# Shaping a nanobody against a cyclic nucleotide-binding protein

The starting design is a nanobody that lies against its target with both its CDR loops and part of its framework. The target is a cyclic nucleotide-binding domain-containing protein from Pseudomonadota, or possibly one domain of it.

Target sequence: MSAFGALPDTFIEKVLQFGELVHLEKGELLFRKGERPESFFIVLSGDITIYDDTDAGRHNIRTTDIGESLGFPAMIALRPRMFSSVANCDCLVLRITSQHFAELYEWNLPQFAIFYMNLSRDMSRFLRNCAGVSDENDAVSD

Starting nanobody: EVQLVESGGGLVQAGGSLRLSCVASGIILSKPLNAWYRQPPGNERDWVATIQSDTTNYADSVKGRFTVSRDNAKNTLYLQMNSLEPEDTATYYCWDFKNDIWGQGTLVTVSS

The predicted pose of the binder on its target:
């Protein structure tokens, strides 16, 4: 579980309690390009594709799977969403607002630091996909 | 070795009730999150209900009719299904988020 790696069940339970459970049907958008970011998301079930619509057509950047986070870069940078995201199937996601994120910091700083590092790793992988840089380890489904 | 096994499915008349059980072996059901899903014939798997600590959540289509619960002493997840409708016909699966493991499913058929 990418976002929850090396975290105890008690912390994961707290995140699930703070966040809002969001159910998406296939084809529903989770967020749209240009939206003001108030939150980020963790995939609990299903998968979600982050994409950009250009004049040349839709460009898929990254598909996120169980335990991975998305939408974190825009929220932490306080910048409008650069991309849109769509559910590829029936999805369950956890919505975590900037306020929830701050409350986790106040609640348990050592574990929050681990959580933040996990989210930063997801962001690094996403950045490589945006740059079109192929990483052999990231390009392999294994 | 490590598995989730659903039971309690069967044929039931519309308006009837069933209680599904999901027994875990080889692992202790993860406390962070467990869920029930269902796959209607010829369709994709749909979320039904989650249980996380003391909080439960339900798909709109089952709210008020279905109740998820967990018995930690028996390492078992339950789904109580009341006021069943033909649209509830599906294979029902239990799921453990932490281990990302699914049961084999139990078929529920609701006749009109």

Every structure and outcome here is a computed prediction, not a laboratory measurement. Residues are numbered sequentially along each chain, without an antibody numbering scheme, and replacements are always in the nanobody.

In CDR3, W95 and F97 rest on a hydrophobic patch around target L44 and I66, while K98 pairs with target D9. In CDR1, P32 leans on a target helix and L33 meets target L44. CDR2 reaches target L16 and L21, and framework W47 covers target L21, H23 and L92.

## 1. F97P + D100G

F97 nestles against target M1, F4, L44 and I66, and D100 also touches I66. What does F97P + D100G do?

The candidate scores far below the starting design, which is kept. It has no reliable predicted position on the target. Losing the aromatic ring may empty the patch, and both proline and glycine could reshape CDR3.

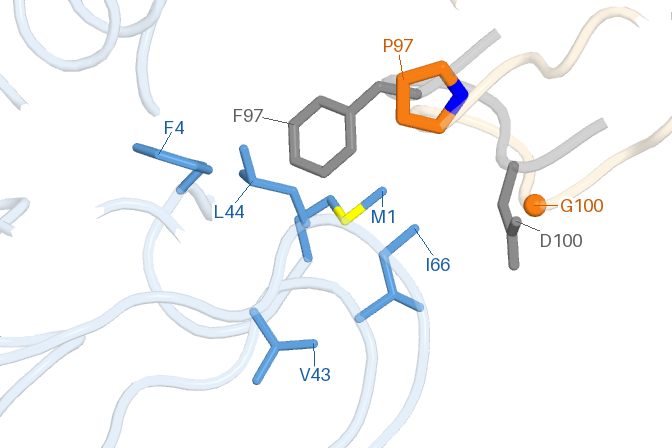
F97P + D100G overlaid on the earlier pose near target M1, F4, L44 and I66, with old side chains gray, new ones orange and target residues blue. Throughout, dashed lines are the polar contacts of just the one model drawn; the text goes by what most predictions agree on, which may be fewer bonds.

## 2. K31S + P32I

K31 only grazes target E13, while P32 rests on target D9, I12 and E13. How does K31S + P32I fare?

It is a better predicted binder and becomes the best design so far. S31 forms a hydrogen bond with E13, and I32 keeps proline's partners. The new bond, a better hydrophobic fit or a freer backbone could each contribute.

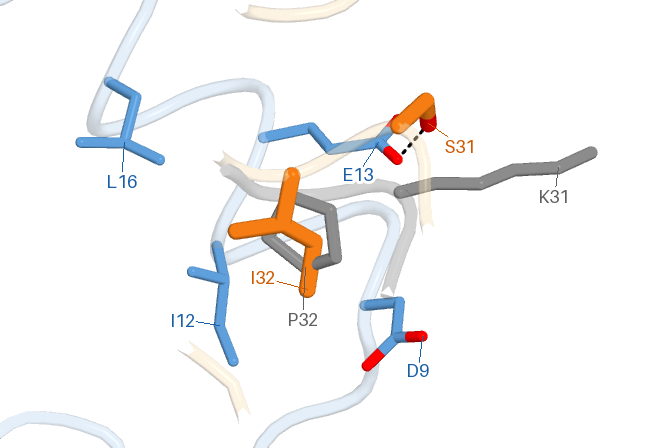
K31S + P32I beside target D9, I12, E13 and L16.

## 3. S31L + F97L

With S31 bonded to target E13 and F97 on the hydrophobic patch, what comes of S31L + F97L?

The pair is expected to hurt badly, and the modelled complex becomes uncertain. Leucine cannot supply serine's side-chain hydrogen bond or phenylalanine's broad, flat face, so either loss might matter.

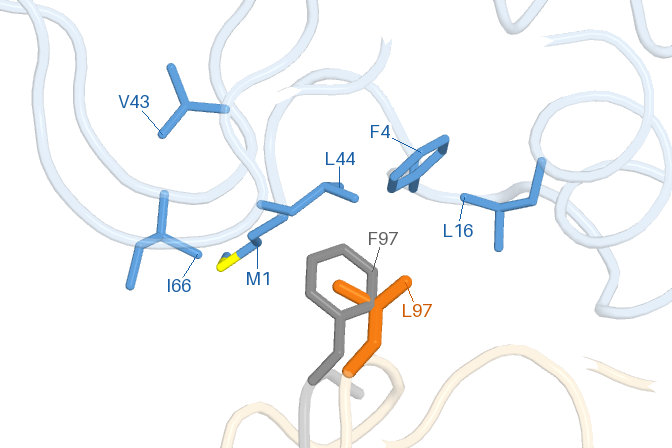
F97L among target M1, F4, L44 and I66.

## 4. S31N + Q52L

Q52 in CDR2 brushes target L16 and Q17, and S31 still bonds with target E13. Where does S31N + Q52L land?

It scores below the best design so far. L52 packs against L16 and Q17, and nanobody S53 gains a hydrogen bond to E13. However, N31 has no stable contact, I32 loses target E13, and L33 leaves target L44. The local gain may come at the cost of shifting CDR1.

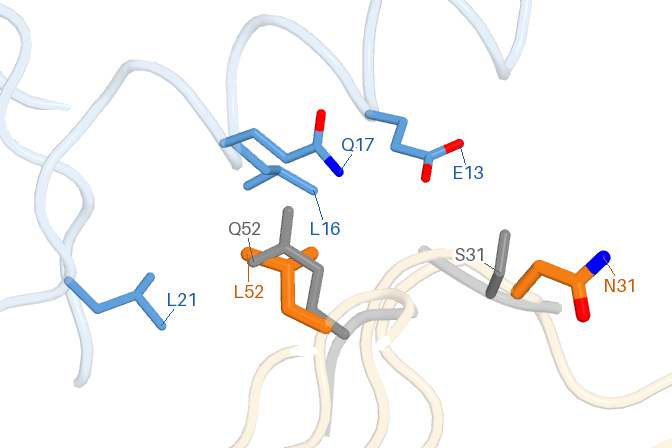
S31N + Q52L near target E13, L16, Q17 and L21.

## 5. I32H + D100K

What happens with I32H + D100K, given that I32 lies along target D9, I12 and E13 and D100 touches target I66?

The result is a poorer predicted binder. H32 retains only I12, although K100 reaches target M1 as well as I66 and nanobody S31 now packs against E13. The polar histidine ring may fit the helix less well, but the charge reversal at 100 could also be responsible.

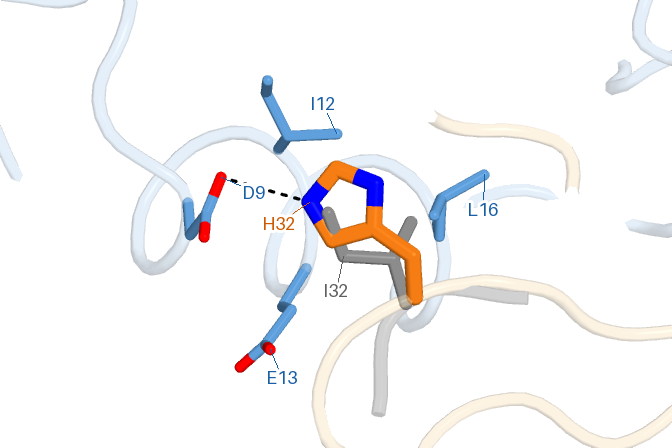
I32H beside target D9, I12, E13 and L16.

## 6. D54S

D54 in CDR2 makes no lasting contact with the target. What is the effect of D54S?

The candidate scores about level with the best design so far and is not adopted. S54 finds no steady partner either, which suggests that this charge matters little to the interface.

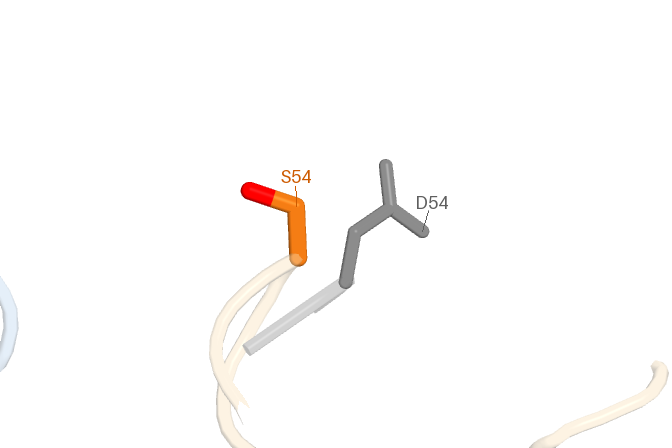
D54S, with no target residue near enough to draw.

## 7. F97L + K98Y

F97 occupies the hydrophobic patch, and its neighbour K98 forms a salt bridge with target D9. How does F97L + K98Y compare?

It scores far below the best design so far, with no dependable placement. Tyrosine cannot reproduce the charge pairing, and leucine may underfill the patch. This candidate cannot separate the two effects.

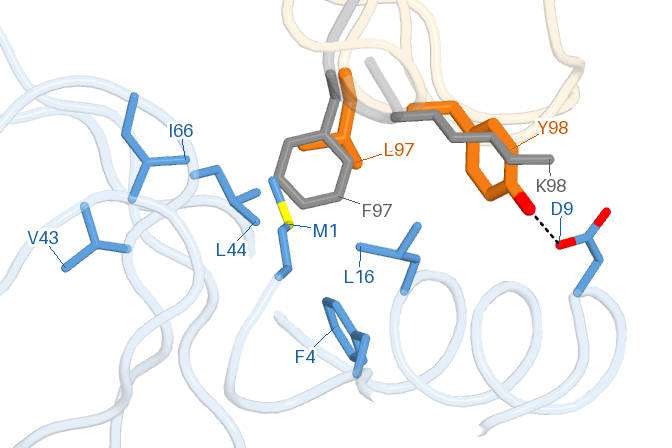
F97L + K98Y near target F4, D9, L44 and I66.

## 8. F97Y

F97Y adds a hydroxyl to the ring that contacts target M1, F4, L44 and I66. What follows?

This replacement is expected to hurt greatly. Y97 still meets F4, L44 and I66 but loses M1. A plausible reason is that the hydroxyl crowds the site, or gives up water without finding a polar partner.

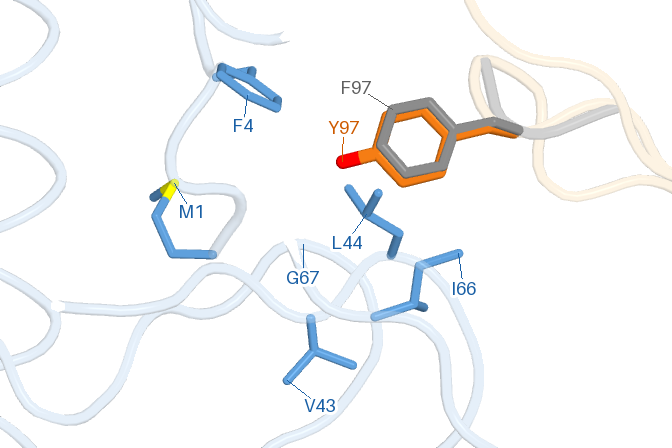
F97Y among target M1, F4, L44, I66 and G67.

## 9. D100E

D100 sits against target I66. What does D100E, with the same charge and an extra methylene, achieve?

It gives a far poorer predicted binder that cannot be placed with confidence. The longer acid might disturb CDR3 beside the hydrophobic patch, but the original contact does not explain so large an effect.

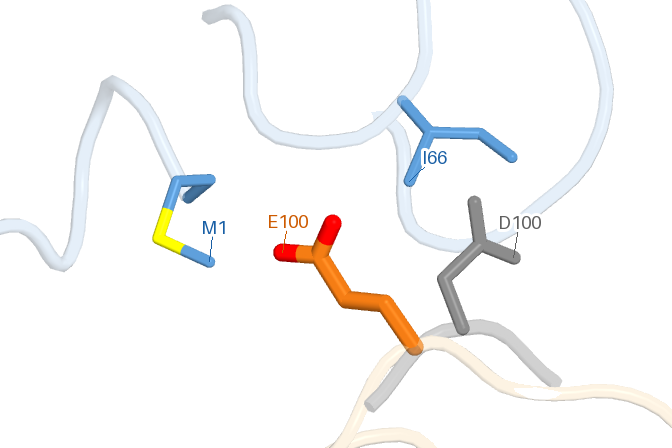
D100E beside target M1 and I66.

## 10. S31N + F97S

How does the design respond to S31N + F97S, which alters both the serine bonded to target E13 and the ring on the hydrophobic patch?

The candidate scores far below the best design so far, and no convincing complex emerges. A small, polar serine probably leaves the patch uncovered, though the replacement at 31 could play a part.

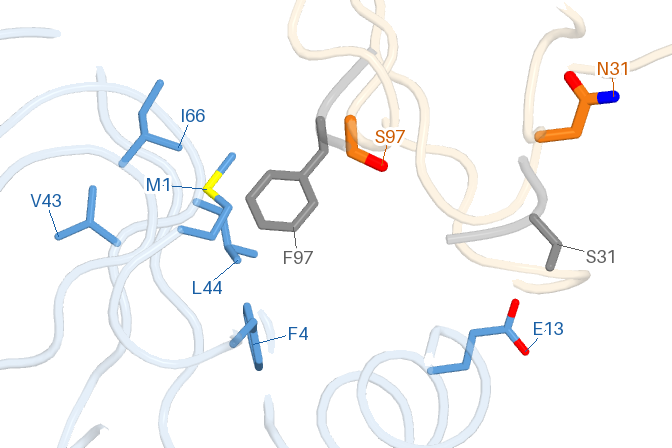
S31N + F97S overlaid on the earlier pose near target F4, E13, L44 and I66.

## 11. L33R + T50N

L33 rests on target L44, and T50 on target L21. What does L33R + T50N bring?

Together they are expected to hurt severely, and the binding geometry is left unresolved. Both target partners are leucines, which probably offer little to a charged arginine or a polar amide.

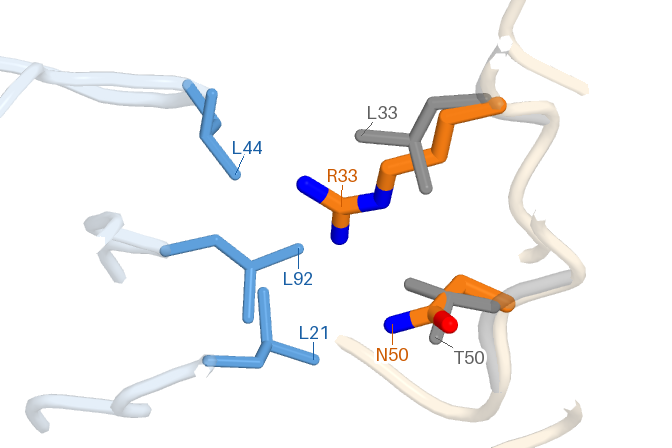
L33R + T50N overlaid on the earlier pose near target L21, L44 and L92.

## 12. F97L

What does F97L do alone, exchanging the ring against target M1, F4, L44 and I66 for a branched chain?

It makes a much poorer predicted binder, without a trustworthy pose. This replacement could therefore account for candidates 3 and 7 by itself. Taken with F97Y, it suggests that the patch wants both aromatic shape and a nonpolar tip.

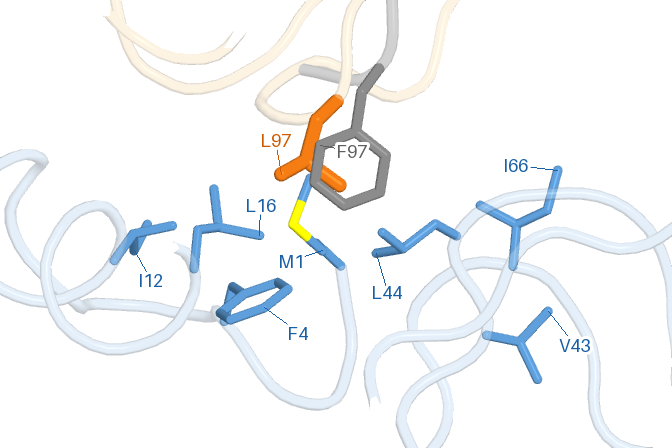
F97L with target M1, F4, I12, L44 and I66.

## 13. S31N + Q52S

S31 hydrogen-bonds to target E13, and Q52 skims target L16 and Q17. How does S31N + Q52S turn out?

It scores above the best design so far and takes its place. N31 only lightly touches E13 and S52 has no steady partner, so the contacts do not explain the gain. Candidate 4 differs only in having leucine at 52, so serine is preferred there alongside N31. Perhaps a small side chain lets the neighbouring loops settle.

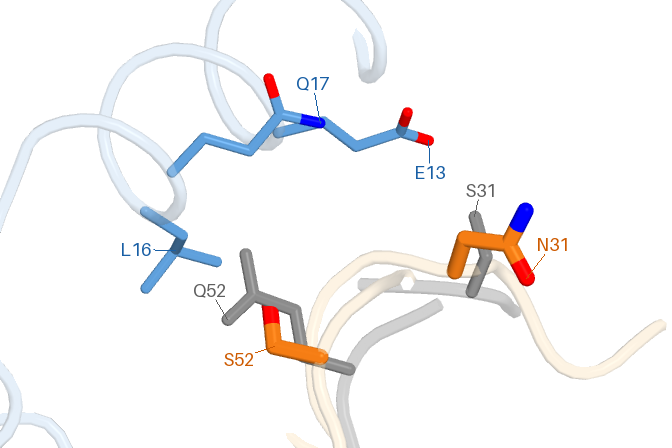
S31N + Q52S near target E13, L16 and Q17.

## 14. N31Y + I32Y

N31 now grazes target E13, and I32 packs against target D9, I12 and L16. What comes of N31Y + I32Y?

The pair is expected to hurt a great deal, and the nanobody has no clear placement. Adjacent tyrosines may be too bulky for the space along the helix.

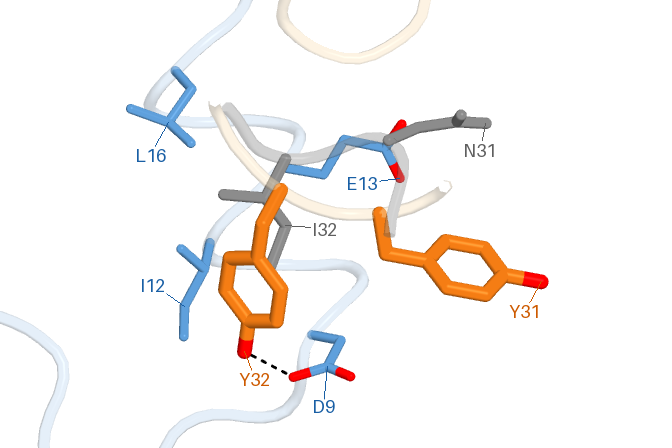
N31Y + I32Y beside target D9, I12, E13 and L16.

## 15. K98F + D100G

K98 lies against target D9 in a salt bridge, while D100 contacts target I66. Where does K98F + D100G stand?

It scores far below the best design so far, and its pose is uncertain. Phenylalanine removes the charge that complements D9, and glycine may loosen CDR3. Either could be costly.

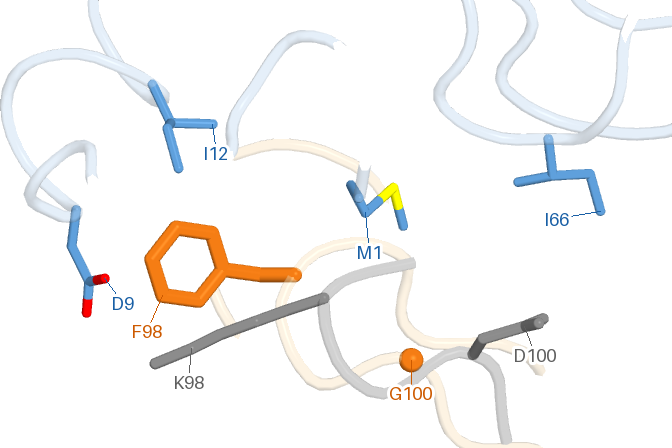
K98F + D100G near target M1, D9, I12 and I66.

## 16. W95K

W95 spreads over target L44, S45 and I66. What happens with W95K?

The candidate is a far poorer predicted binder, with no reliable model of the complex. A slim, charged lysine is unlikely to cover this mostly nonpolar surface as the indole ring does.

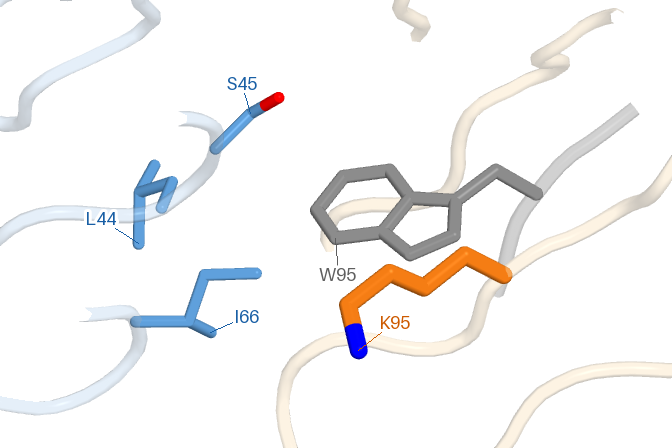
W95K beside target L44, S45 and I66.

## 17. N34V

N34 in CDR1 has no persistent contact with the target. How does N34V fare?

It is expected to help and is carried forward. V34 has no steady target contact either, and nanobody D100 no longer packs against target I66, so contacts do not account for the improvement. Valine favours β-strands and might steady the nanobody just behind L33.

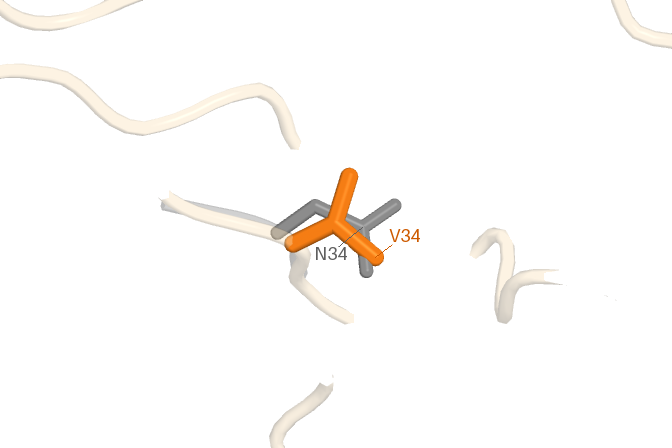
N34V, with no target residue near enough to draw.

## 18. L33I

L33 presses against target L44. What does L33I do by moving the side chain's branch point?

It scores far below the best design so far and cannot be reliably positioned. Size and hydrophobicity hardly change, so shape is the likely cause: branching beside the backbone may distort the loop or spoil the fit to L44.

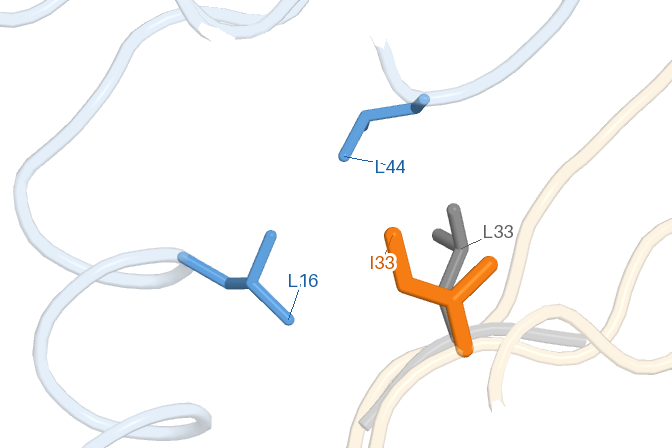
L33I near target L16 and L44.

## The resulting design

The overall best is candidate 17: EVQLVESGGGLVQAGGSLRLSCVASGIILSNILVAWYRQPPGNERDWVATISSDTTNYADSVKGRFTVSRDNAKNTLYLQMNSLEPEDTATYYCWDFKNDIWGQGTLVTVSS

It carries K31N + P32I + N34V + Q52S relative to the start, accumulated through candidates 2, 13 and 17. It is a far better predicted binder than the starting nanobody, and its interface is modelled with confidence.

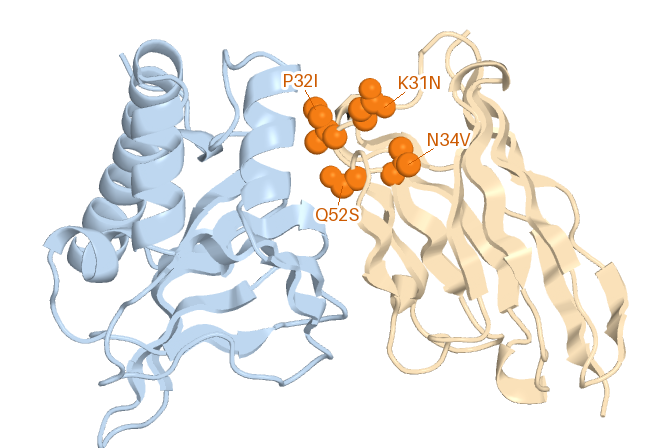
The whole final complex, with the target pale blue, the nanobody pale orange and side chains that differ from the start as orange spheres.

## What this target wants

The predictions favour closely fitted nonpolar side chains on the target patch formed by M1, F4, L44 and I66. In the nanobody, that means phenylalanine at 97, tryptophan at 95 and leucine at 33, each supported by replacements made alone.

Along the target helix, they favour isoleucine at 32 against D9, I12 and L16, a modest polar residue at 31 beside E13, and lysine at 98 opposite D9. These preferences are less certain because those positions change only in pairs. Serine at 52 and valine at 34 are favoured despite making no steady target contact.

The framework also carries part of the modelled interface: W47 covers target L21, H23 and L92 and makes a backbone hydrogen bond to target D90, while Y37 hydrogen-bonds to target S45. Nanobody D46 remains close to the like charge of D90. None of these positions is varied, so their importance is untested.

The predictions argue against polar or charged groups on the hydrophobic patch, paired bulky rings at 31 and 32, and lengthening the acid at 100. They also discourage treating similar residues as interchangeable, since F97Y, L33I and D100E are each expected to hurt greatly.